The target was a phosphohistidine phosphatase from Alteromonadaceae.

Target sequence: MQIFIMRHGEAQSRFSQDASRELTPLGQAESVATGKWLSQSAEQVSLAIVSPYVRARQTLRSVQRQVPVTEVMQTEDVTPYGDATDFRDYLRALIETRPELTSILIVSHMPFVSALVDALCQQQHSLLFATAGVAELSFDVSSAQANLVRQYIP

Starting binder sequence: GKELDLEEFKKKLEEFRKEVEKEFGMKLEIQILPVPRSPESGRKGRLVLVISLLTVEKKDVDRVLEKINEFARKYRDEGVRVAILIK

A model of the two together, with the target as the first chain:
């Protein structure tokens, strides 16, 4: 199984609420570029899990223009305030109940994306994600263990 | 965190489902997924509500999402989380 962990694209710096910050034109272009890379790395995304923050949802929409996404799941568990260990436990339970899933894309924020890579791999990679950057993990369903395969920076 | 009274929670969840469905003229499908704790996390197991939005009008989606998230936040300290499937 493939797990892709993606940071949202560049977002505007001026805002009245953080959750409503939108992508800049560059952030949208970055997200399209990563979407194209994803289309070459996987035939489709079985499940996309996205933060409810506007910039993360906009990032996912740009990806969806480049690669098919079968289902979209939104959760506050992948906001910047999310607990990566808790979400890893949820993700393991979800995969166990959904054996048809072949690829998962998670669209989230720093520092959560970096912490999630470490939690899934049970190893301190401490990745610094560029905006719209993505880490590809291989996930072994039988051992529930992930390994970092590669990164893409748009 | 607080312990969850499962029977009372299920009653509140059903009341919430009916209220949203009536207000927006839509359907919610709710699955309760128990999530066992990881030994290294040191945390209690939790419940994730997997909620599917059915027959919702596009103009209402954001308001429905906020009502669902608001409901789930009331039980956050009791180990309830929510994941919302958007079709």
């Amino acid at each position: 199984m493939q797990i892709f962990i993606m940071r949202h694209g560049e977002a505007q710096s001026r805002f009245s609420q953080d959750a409503s910050r939108e992508l800049t034109p560059l952030g949208q272009a970055e997200s399209v570029a990563t979407g194209k890379w994803l289309s070459q790395s996987a035939e489709q995304v079985s499940l996309a899990i996205v933060s409810p923050y506007v910039r993360a949802r906009q990032t996912l929409r740009s990806v969806q223009r480049q690669v098919p996404v079968t289902e979209v799941m939104q959760t506050e568990d992948v906001t910047p305030y999310g607990d990566a260990t808790d979400f890893r436990d949820y993700l393991r339970a979800l995969i166990e109940t959904r054996p048809e899933l072949t690829s998962i894309l998670i669209v989230s924020h720093m520092p959560f994306v970096s912490a999630l890579v470490d939690a899934l791999c049970q190893q301190q990679h401490s990745l610094l994600f560029a905006t719209a950057g993505v880490a590809e993990l291989s996930f072994d369903v039988s051992s529930a263990q992930a390994n970092l395969v590669r990164q893409y920076i748009p | 965190g607080k312990e969850l009274d499962l029977e009372e929670f299920k009653k509140k969840l059903e009341e919430f489902r009916k209220e949203v469905e009536k207000e927006f003229g839509m359907k919610l499908e709710i699955q309760i997924l128990p999530v066992p704790r990881s030994p290294e996390s040191g945390r209690k197991g939790r419940l994730v509500l997997v909620i599917s939005l059915l027959t919702v009008e596009k103009k209402d989606v954001d308001r429905v999402l906020e009502k669902i998230n608001e409901f789930a936040r009331k039980y956050r300290d009791e180990g309830v989380r929510v994941a919302i499937l958007i079709k």

All structures and binding outcomes described here were predicted by computer, not measured.

The first mutant of the binder carried E40A, R46K and I84V, and was a poorer predicted binder than the starting design. Glu40 had formed a salt bridge with target Arg88 and a hydrogen bond with target Gln122. Alanine made neither, and binder Ser38 also lost its hydrogen bond to Arg88. Lys46 still rested against target Asp86 and Val84 kept the backbone pairing with target Gln74, so the lost loop contacts were a plausible cause.

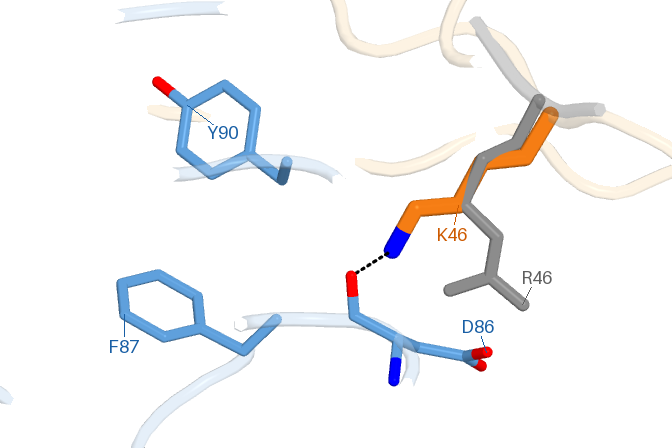
R46K beside target Asp86, Phe87 and Tyr90, with the old side chain in gray, the new one in orange and target residues in blue. The close-ups each come from a single predicted structure, whose polar contacts are dashed; the text follows the consensus of the predictions, so the two can differ.

With the starting design still the current lead, I30V, L85W and I86E were introduced, and predicted affinity decreased sharply. Binder Ile30 had made no lasting contact, whereas Leu85 had lain against target Met73 and Ile86 had paired with the backbone of target Val72. The mutant could not be placed reliably, perhaps because added bulk and charge disturbed the end of this strand.

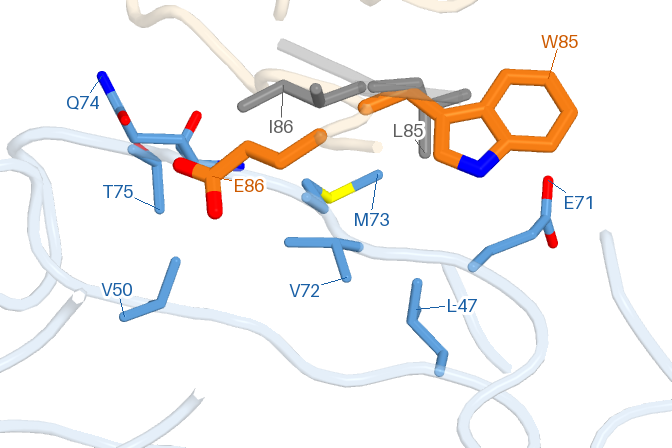
I86E and L85W, overlaid on the earlier pose, near target Glu71, Val72 and Met73.

The combination of R37M, R73L and A83K was predicted to diminish binding severely. In the current lead, Arg37 only grazed target Asp89, but Arg73 formed a salt bridge with target Glu76 and Ala83 sat against target Met73. No dependable complex emerged. Leucine cannot form that bridge, and lysine may have been too long for the alanine site.

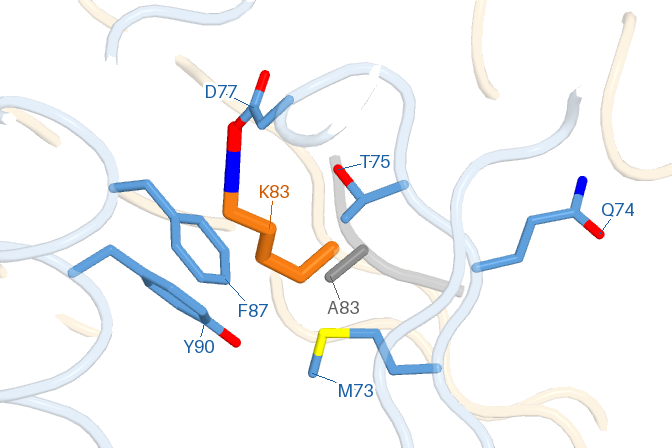
A83K among target Met73, Asp77, Phe87 and Tyr90.

A mutant bearing S38D, V82L and I86H greatly underperformed in silico. Binder Ser38 had hydrogen-bonded to target Arg88, while the backbones of Val82 and Ile86 had bonded to target Thr75 and Val72, respectively. Backbone bonds can in principle survive a change of side chain, and without a trustworthy model of the complex the cause remained open.

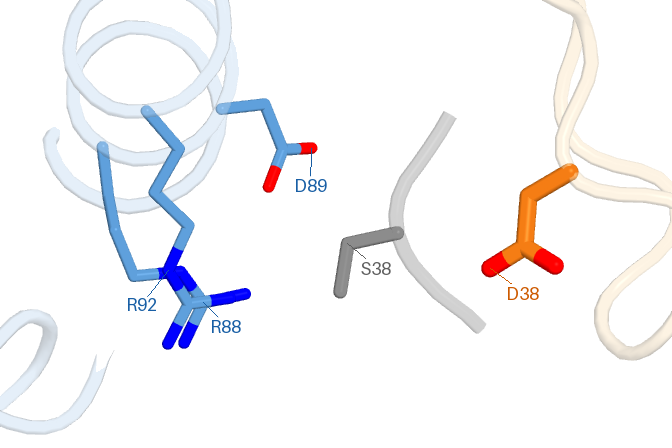
S38D, superimposed on the earlier pose, with target Arg88, Asp89 and Arg92.

P34Q, S38G and R43P together left predicted affinity essentially unchanged, and were not retained. The binder gave up the faint contact of Pro34 with target Ala93, the hydrogen bond of Ser38 to target Arg88, and the salt bridges of Arg43 with target Asp83 and Asp86. Meanwhile, binder Leu33 reached target Ala93 and binder Lys87 paired with target Glu71. The lost contacts were apparently either dispensable or offset by these gains.

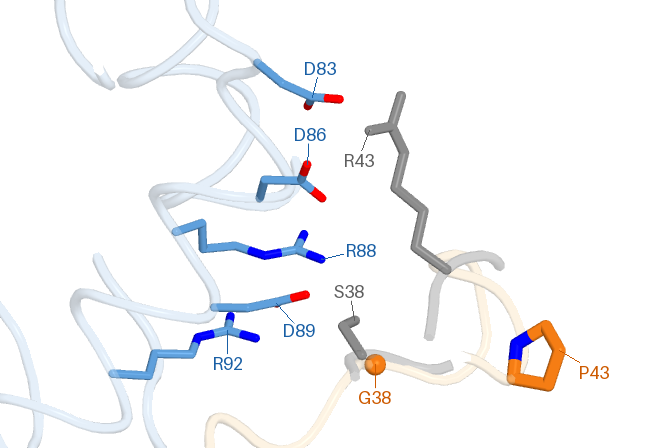
S38G and R43P near target Asp83, Asp86, Arg88 and Asp89.

The next mutant combined E40A, R46L and A83K, and was a far poorer predicted binder. It removed the charge that binder Glu40 had offered target Arg88, put a hydrocarbon where Arg46 had met target Asp86, and placed lysine at the small site facing target Met73. Any of these could have contributed, as the model found no convincing arrangement of the chains.

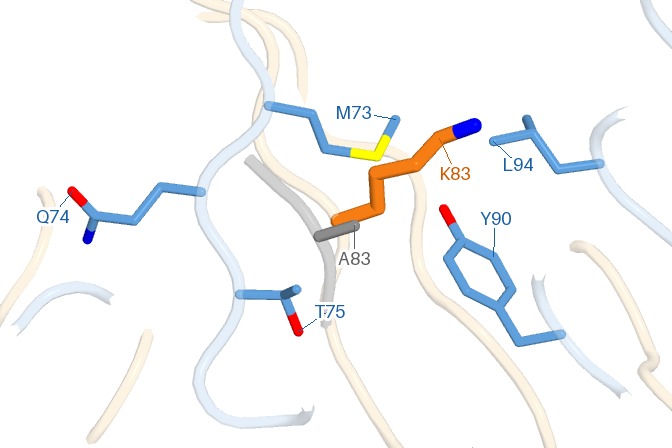
A83K, laid over the earlier pose, with target Met73, Tyr90 and Leu94.

V35R, R73H and R81W were expected to reduce affinity markedly. Binder Val35 had nestled against target Asp89, Tyr90 and Ala93; in a shifted pose, arginine kept Tyr90 but bridged to target Asp77. His73 lost the salt bridge to target Glu76, and Trp81 lay against Glu76 and Asp77 with no charge to complement them. Binder Leu33 also left Tyr90. The new contacts seemed a poor exchange for the original packing and charge pairing.

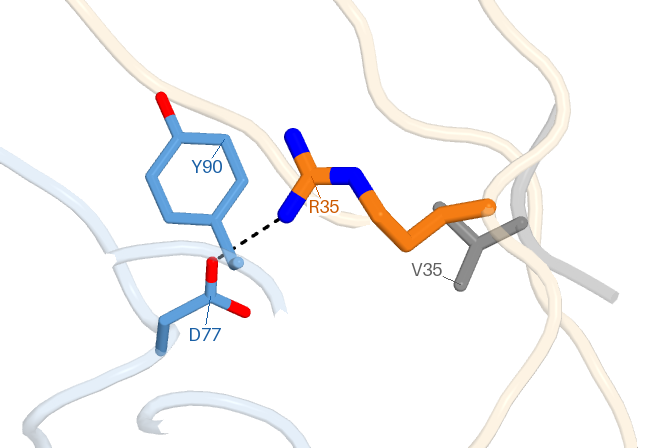
V35R with target Asp77 and Tyr90, the old binder overlaid on the new pose.

When I51V was paired with I86E, predicted affinity decreased steeply. Binder position 51 had no persistent contact before or after. Glu86 kept the backbone bond to target Val72 and gained salt bridges with target Arg57 and Arg61, but binder Asp62 lost its own bridge to Arg57, and binder Ser38 and Asn69 lost contacts too. Glu86 may have competed with Asp62, although the contacts did not readily explain so large a decline.

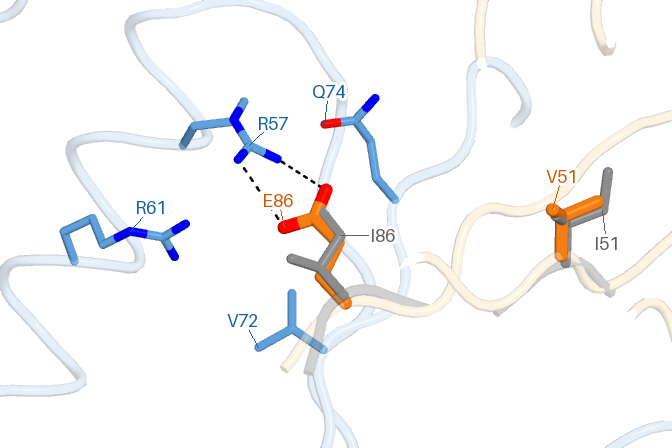
I86E and I51V, shown with target Arg57, Arg61, Val72 and Gln74.

The R37S and I86S mutant underperformed the current lead by a wide margin in silico. Its position on the target was uncertain. Because binder Arg37 had only brushed target Asp89, the likelier cause was the loss of Ile86, whose branched, strand-favoring side chain may have supported the pairing with target Val72.

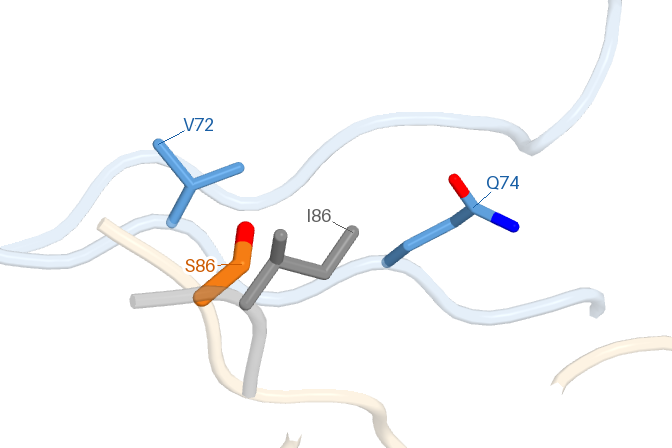
I86S next to target Val72 and Gln74.

Introducing R76F and A83G gave a much poorer predicted binder. Binder Arg76 had scarcely reached target Asp77, whereas Ala83 had packed against target Met73. Glycine removes that methyl group and makes a strand more flexible, a possible explanation that could not be checked without a reliable complex.

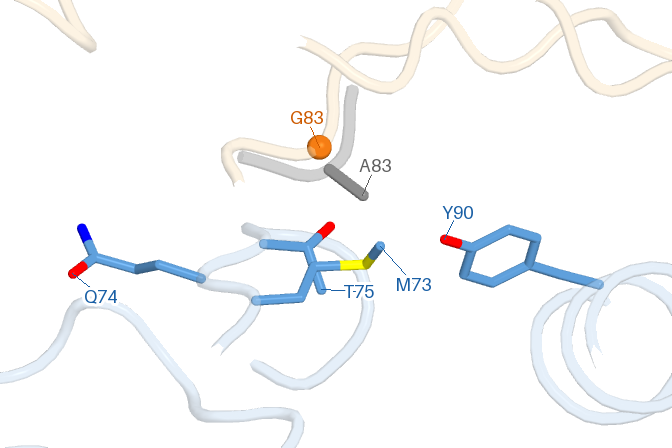
A83G alongside target Met73, Gln74, Thr75 and Tyr90.

Introducing L65A and R76Y gave a better predicted binder, which became the current lead. Ala65, like the leucine before it, only skimmed target Gln74, and Tyr76 made no stable contact. Elsewhere, binder Leu33 gained packing on target Ala93, while binder Arg81 lost its salt bridge to target Asp77. These contacts did not clearly account for the improvement.

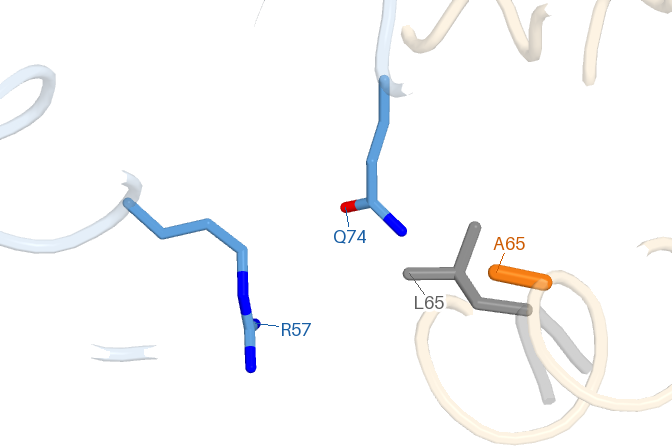
L65A near target Arg57 and Gln74.

On this background, P34K, I51V and L85F were predicted to boost binding, and all were carried forward. Neither Lys34 nor Val51 steadily engaged the target, while Phe85 took over the packing on target Met73. Binder Arg46 gained contact with target Tyr90 and binder Ile86 with target Val72, although Leu33 withdrew from target Ala93. Aromatic rings pack well against methionine, which made Phe85 a plausible contributor, but its effect was not isolated.

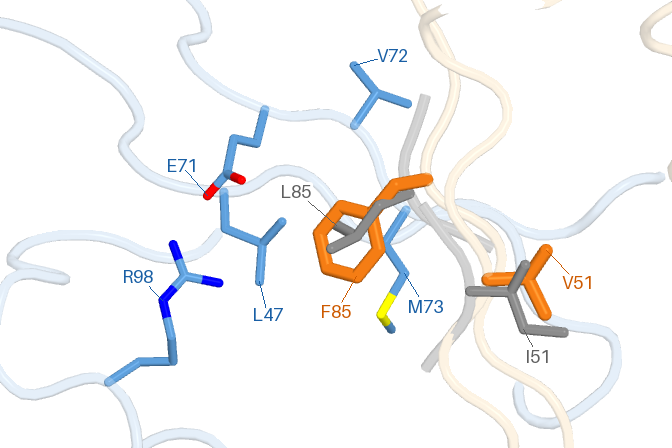
L85F and I51V, shown with target Leu47, Glu71, Met73 and Arg98.

With E40F, A65G and I86D, predicted affinity decreased greatly. In the current lead, Glu40 bridged to target Arg92, Ala65 lay at the fringe near target Gln74, and Ile86 both paired with and packed against target Val72. The mutant had no well-defined binding mode. Glycine tends to weaken helices and aspartate suits strand pairing poorly, so local structure may have suffered along with the contacts.

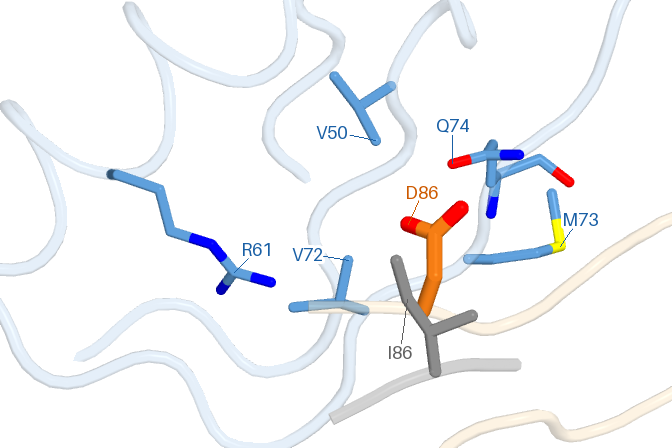
I86D, overlaid on the earlier pose, with target Arg61, Val72 and Gln74.

R73H, R81K and V82N were expected to reduce affinity substantially. Binder Arg73 had paired with target Glu76, Arg81 had lain along target Asp77 while bridging to target Asp86, and Val82 had bonded through its backbone to target Thr75. No credible complex was obtained. Mostly neutral histidine and shorter lysine may have served this acidic patch less well than arginine.

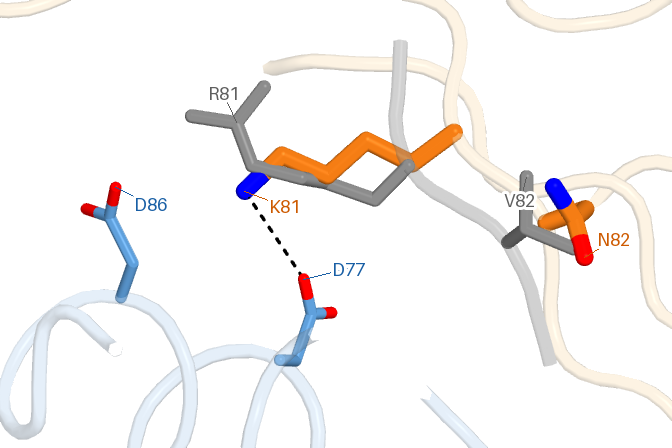
R81K and V82N with target Asp77 and Asp86.

A mutant carrying R46Q, A83R and I86F underperformed heavily in silico. Binder Arg46 had bridged to target Asp86 and packed on target Tyr90; glutamine did neither. Arg83 kept contact with target Met73 and reached target Tyr90 and Asp77, but the pose moved, and binder Leu33 and Val35 both lost Tyr90. Phe86 preserved the contacts with target Val72. Loss of Arg46, crowding at position 83, or both may have displaced the binder.

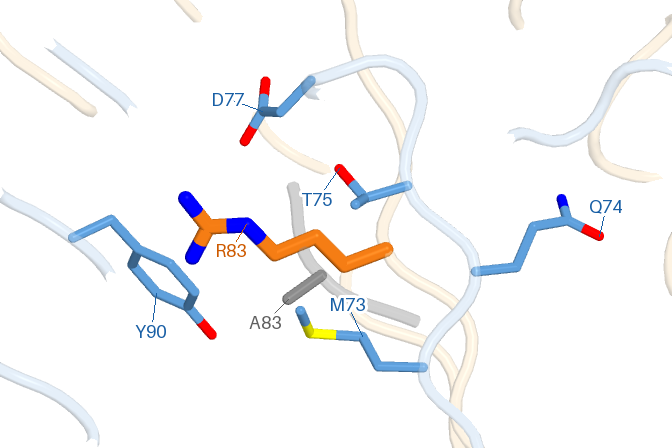
A83R among target Met73, Asp77 and Tyr90.

The mutations R46K, A65N and I84L were predicted to diminish binding strongly. Lys46 hydrogen-bonded to the backbone of target Asp86 but lacked arginine's salt bridge and its packing on target Tyr90. Asn65 stayed peripheral, and Leu84 maintained the backbone pairing with target Gln74, while binder Ile86 moved its packing from target Val72 to Gln74. Positive charge alone seemed insufficient at position 46, although both lysine mutants also altered Ile84.

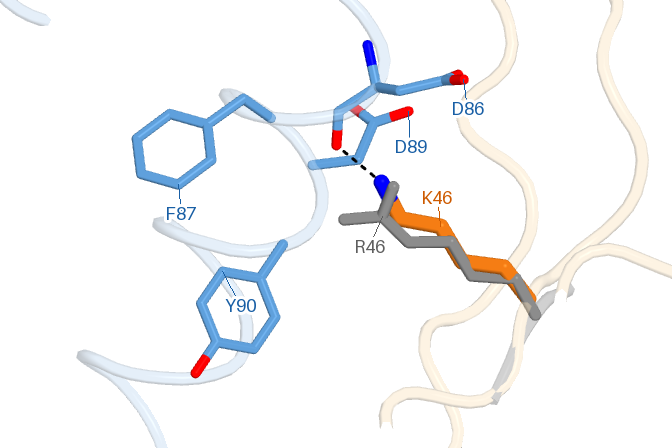
R46K beside target Asp86, Asp89 and Tyr90.

Combining L33F with A65K produced a far poorer predicted binder. Binder Leu33 had rested on target Tyr90, and Ala65 had lain at the edge of target Gln74. The larger side chains may not have fitted, but the modelled placement was too uncertain to show this.

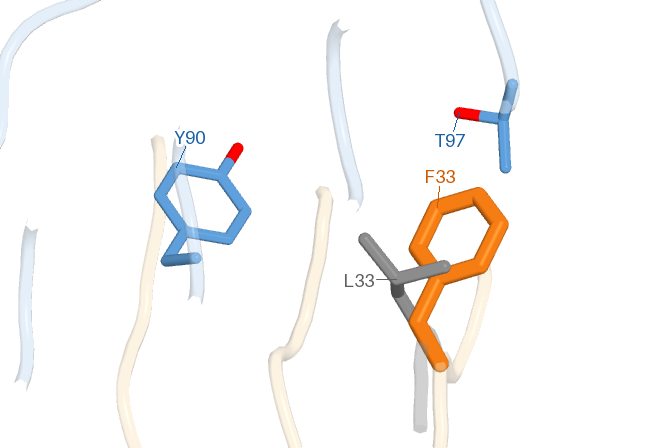
L33F, superimposed on the earlier pose, with target Tyr90 and Thr97.

R43N, N69D and F85Y were expected to enhance affinity, and this mutant became the current lead. Asn43 gave up a salt bridge with target Asp83, binder Glu40 lost its bridge to target Arg92, and Asp69 remained against target Glu76 despite their like charges. Tyr85 preserved the aromatic packing on target Met73. Its hydroxyl may have suited the partly polar surroundings, but the contacts offered no clear explanation for the gain.

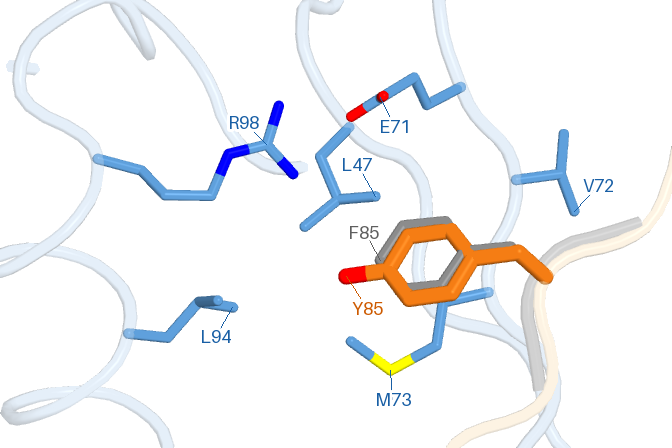
F85Y with target Leu47, Glu71, Met73, Leu94 and Arg98.

That mutant was the best design overall and a far better predicted binder than the start, from which it differed by P34K, R43N, I51V, L65A, N69D, R76Y and L85Y.

Final binder sequence: GKELDLEEFKKKLEEFRKEVEKEFGMKLEIQILKVPRSPESGNKGRLVLVVSLLTVEKKDVDRVAEKIDEFARKYYDEGVRVAIYIK

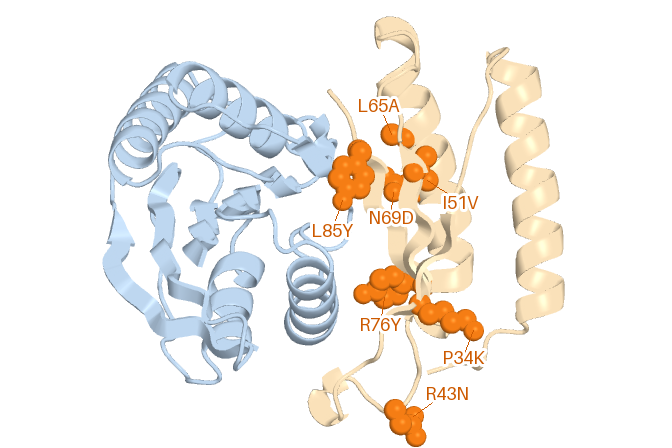
The final complex, with the target in pale blue, the binder in pale orange and side chains that differ from the start as orange spheres.

Taken together, the predictions favored a binder whose Val82, Ile84 and Ile86 bonded through their backbones to the target strand running from Val72 to Thr75. Facing target Met73, they favored a small alanine at binder position 83 and an aromatic ring at 85. Against the target helix, the final design used compact hydrophobic side chains, Val35 and Val48, on target Tyr90, with Arg46 supplying both packing and charge. Binder Arg46, Arg73 and Arg81 complemented the acidic target residues Glu76, Asp77 and Asp86, while binder Asp62 and Glu40 paired with target Arg57 and Arg88, respectively.

Because mutations always came in groups, preferences at single positions remained inferences. Peripheral binder positions such as 34, 43 and 76 tolerated change. By contrast, every mutant that replaced Ala83, Ile86 or the arginines at 46, 73 or 81 was a poorer predicted binder, even when new salt bridges formed. The predictions therefore favored keeping these residues, and avoiding glycine or long basic side chains at 83, polar or acidic ones at 86, and new charge pairs gained at the expense of packing on target Tyr90.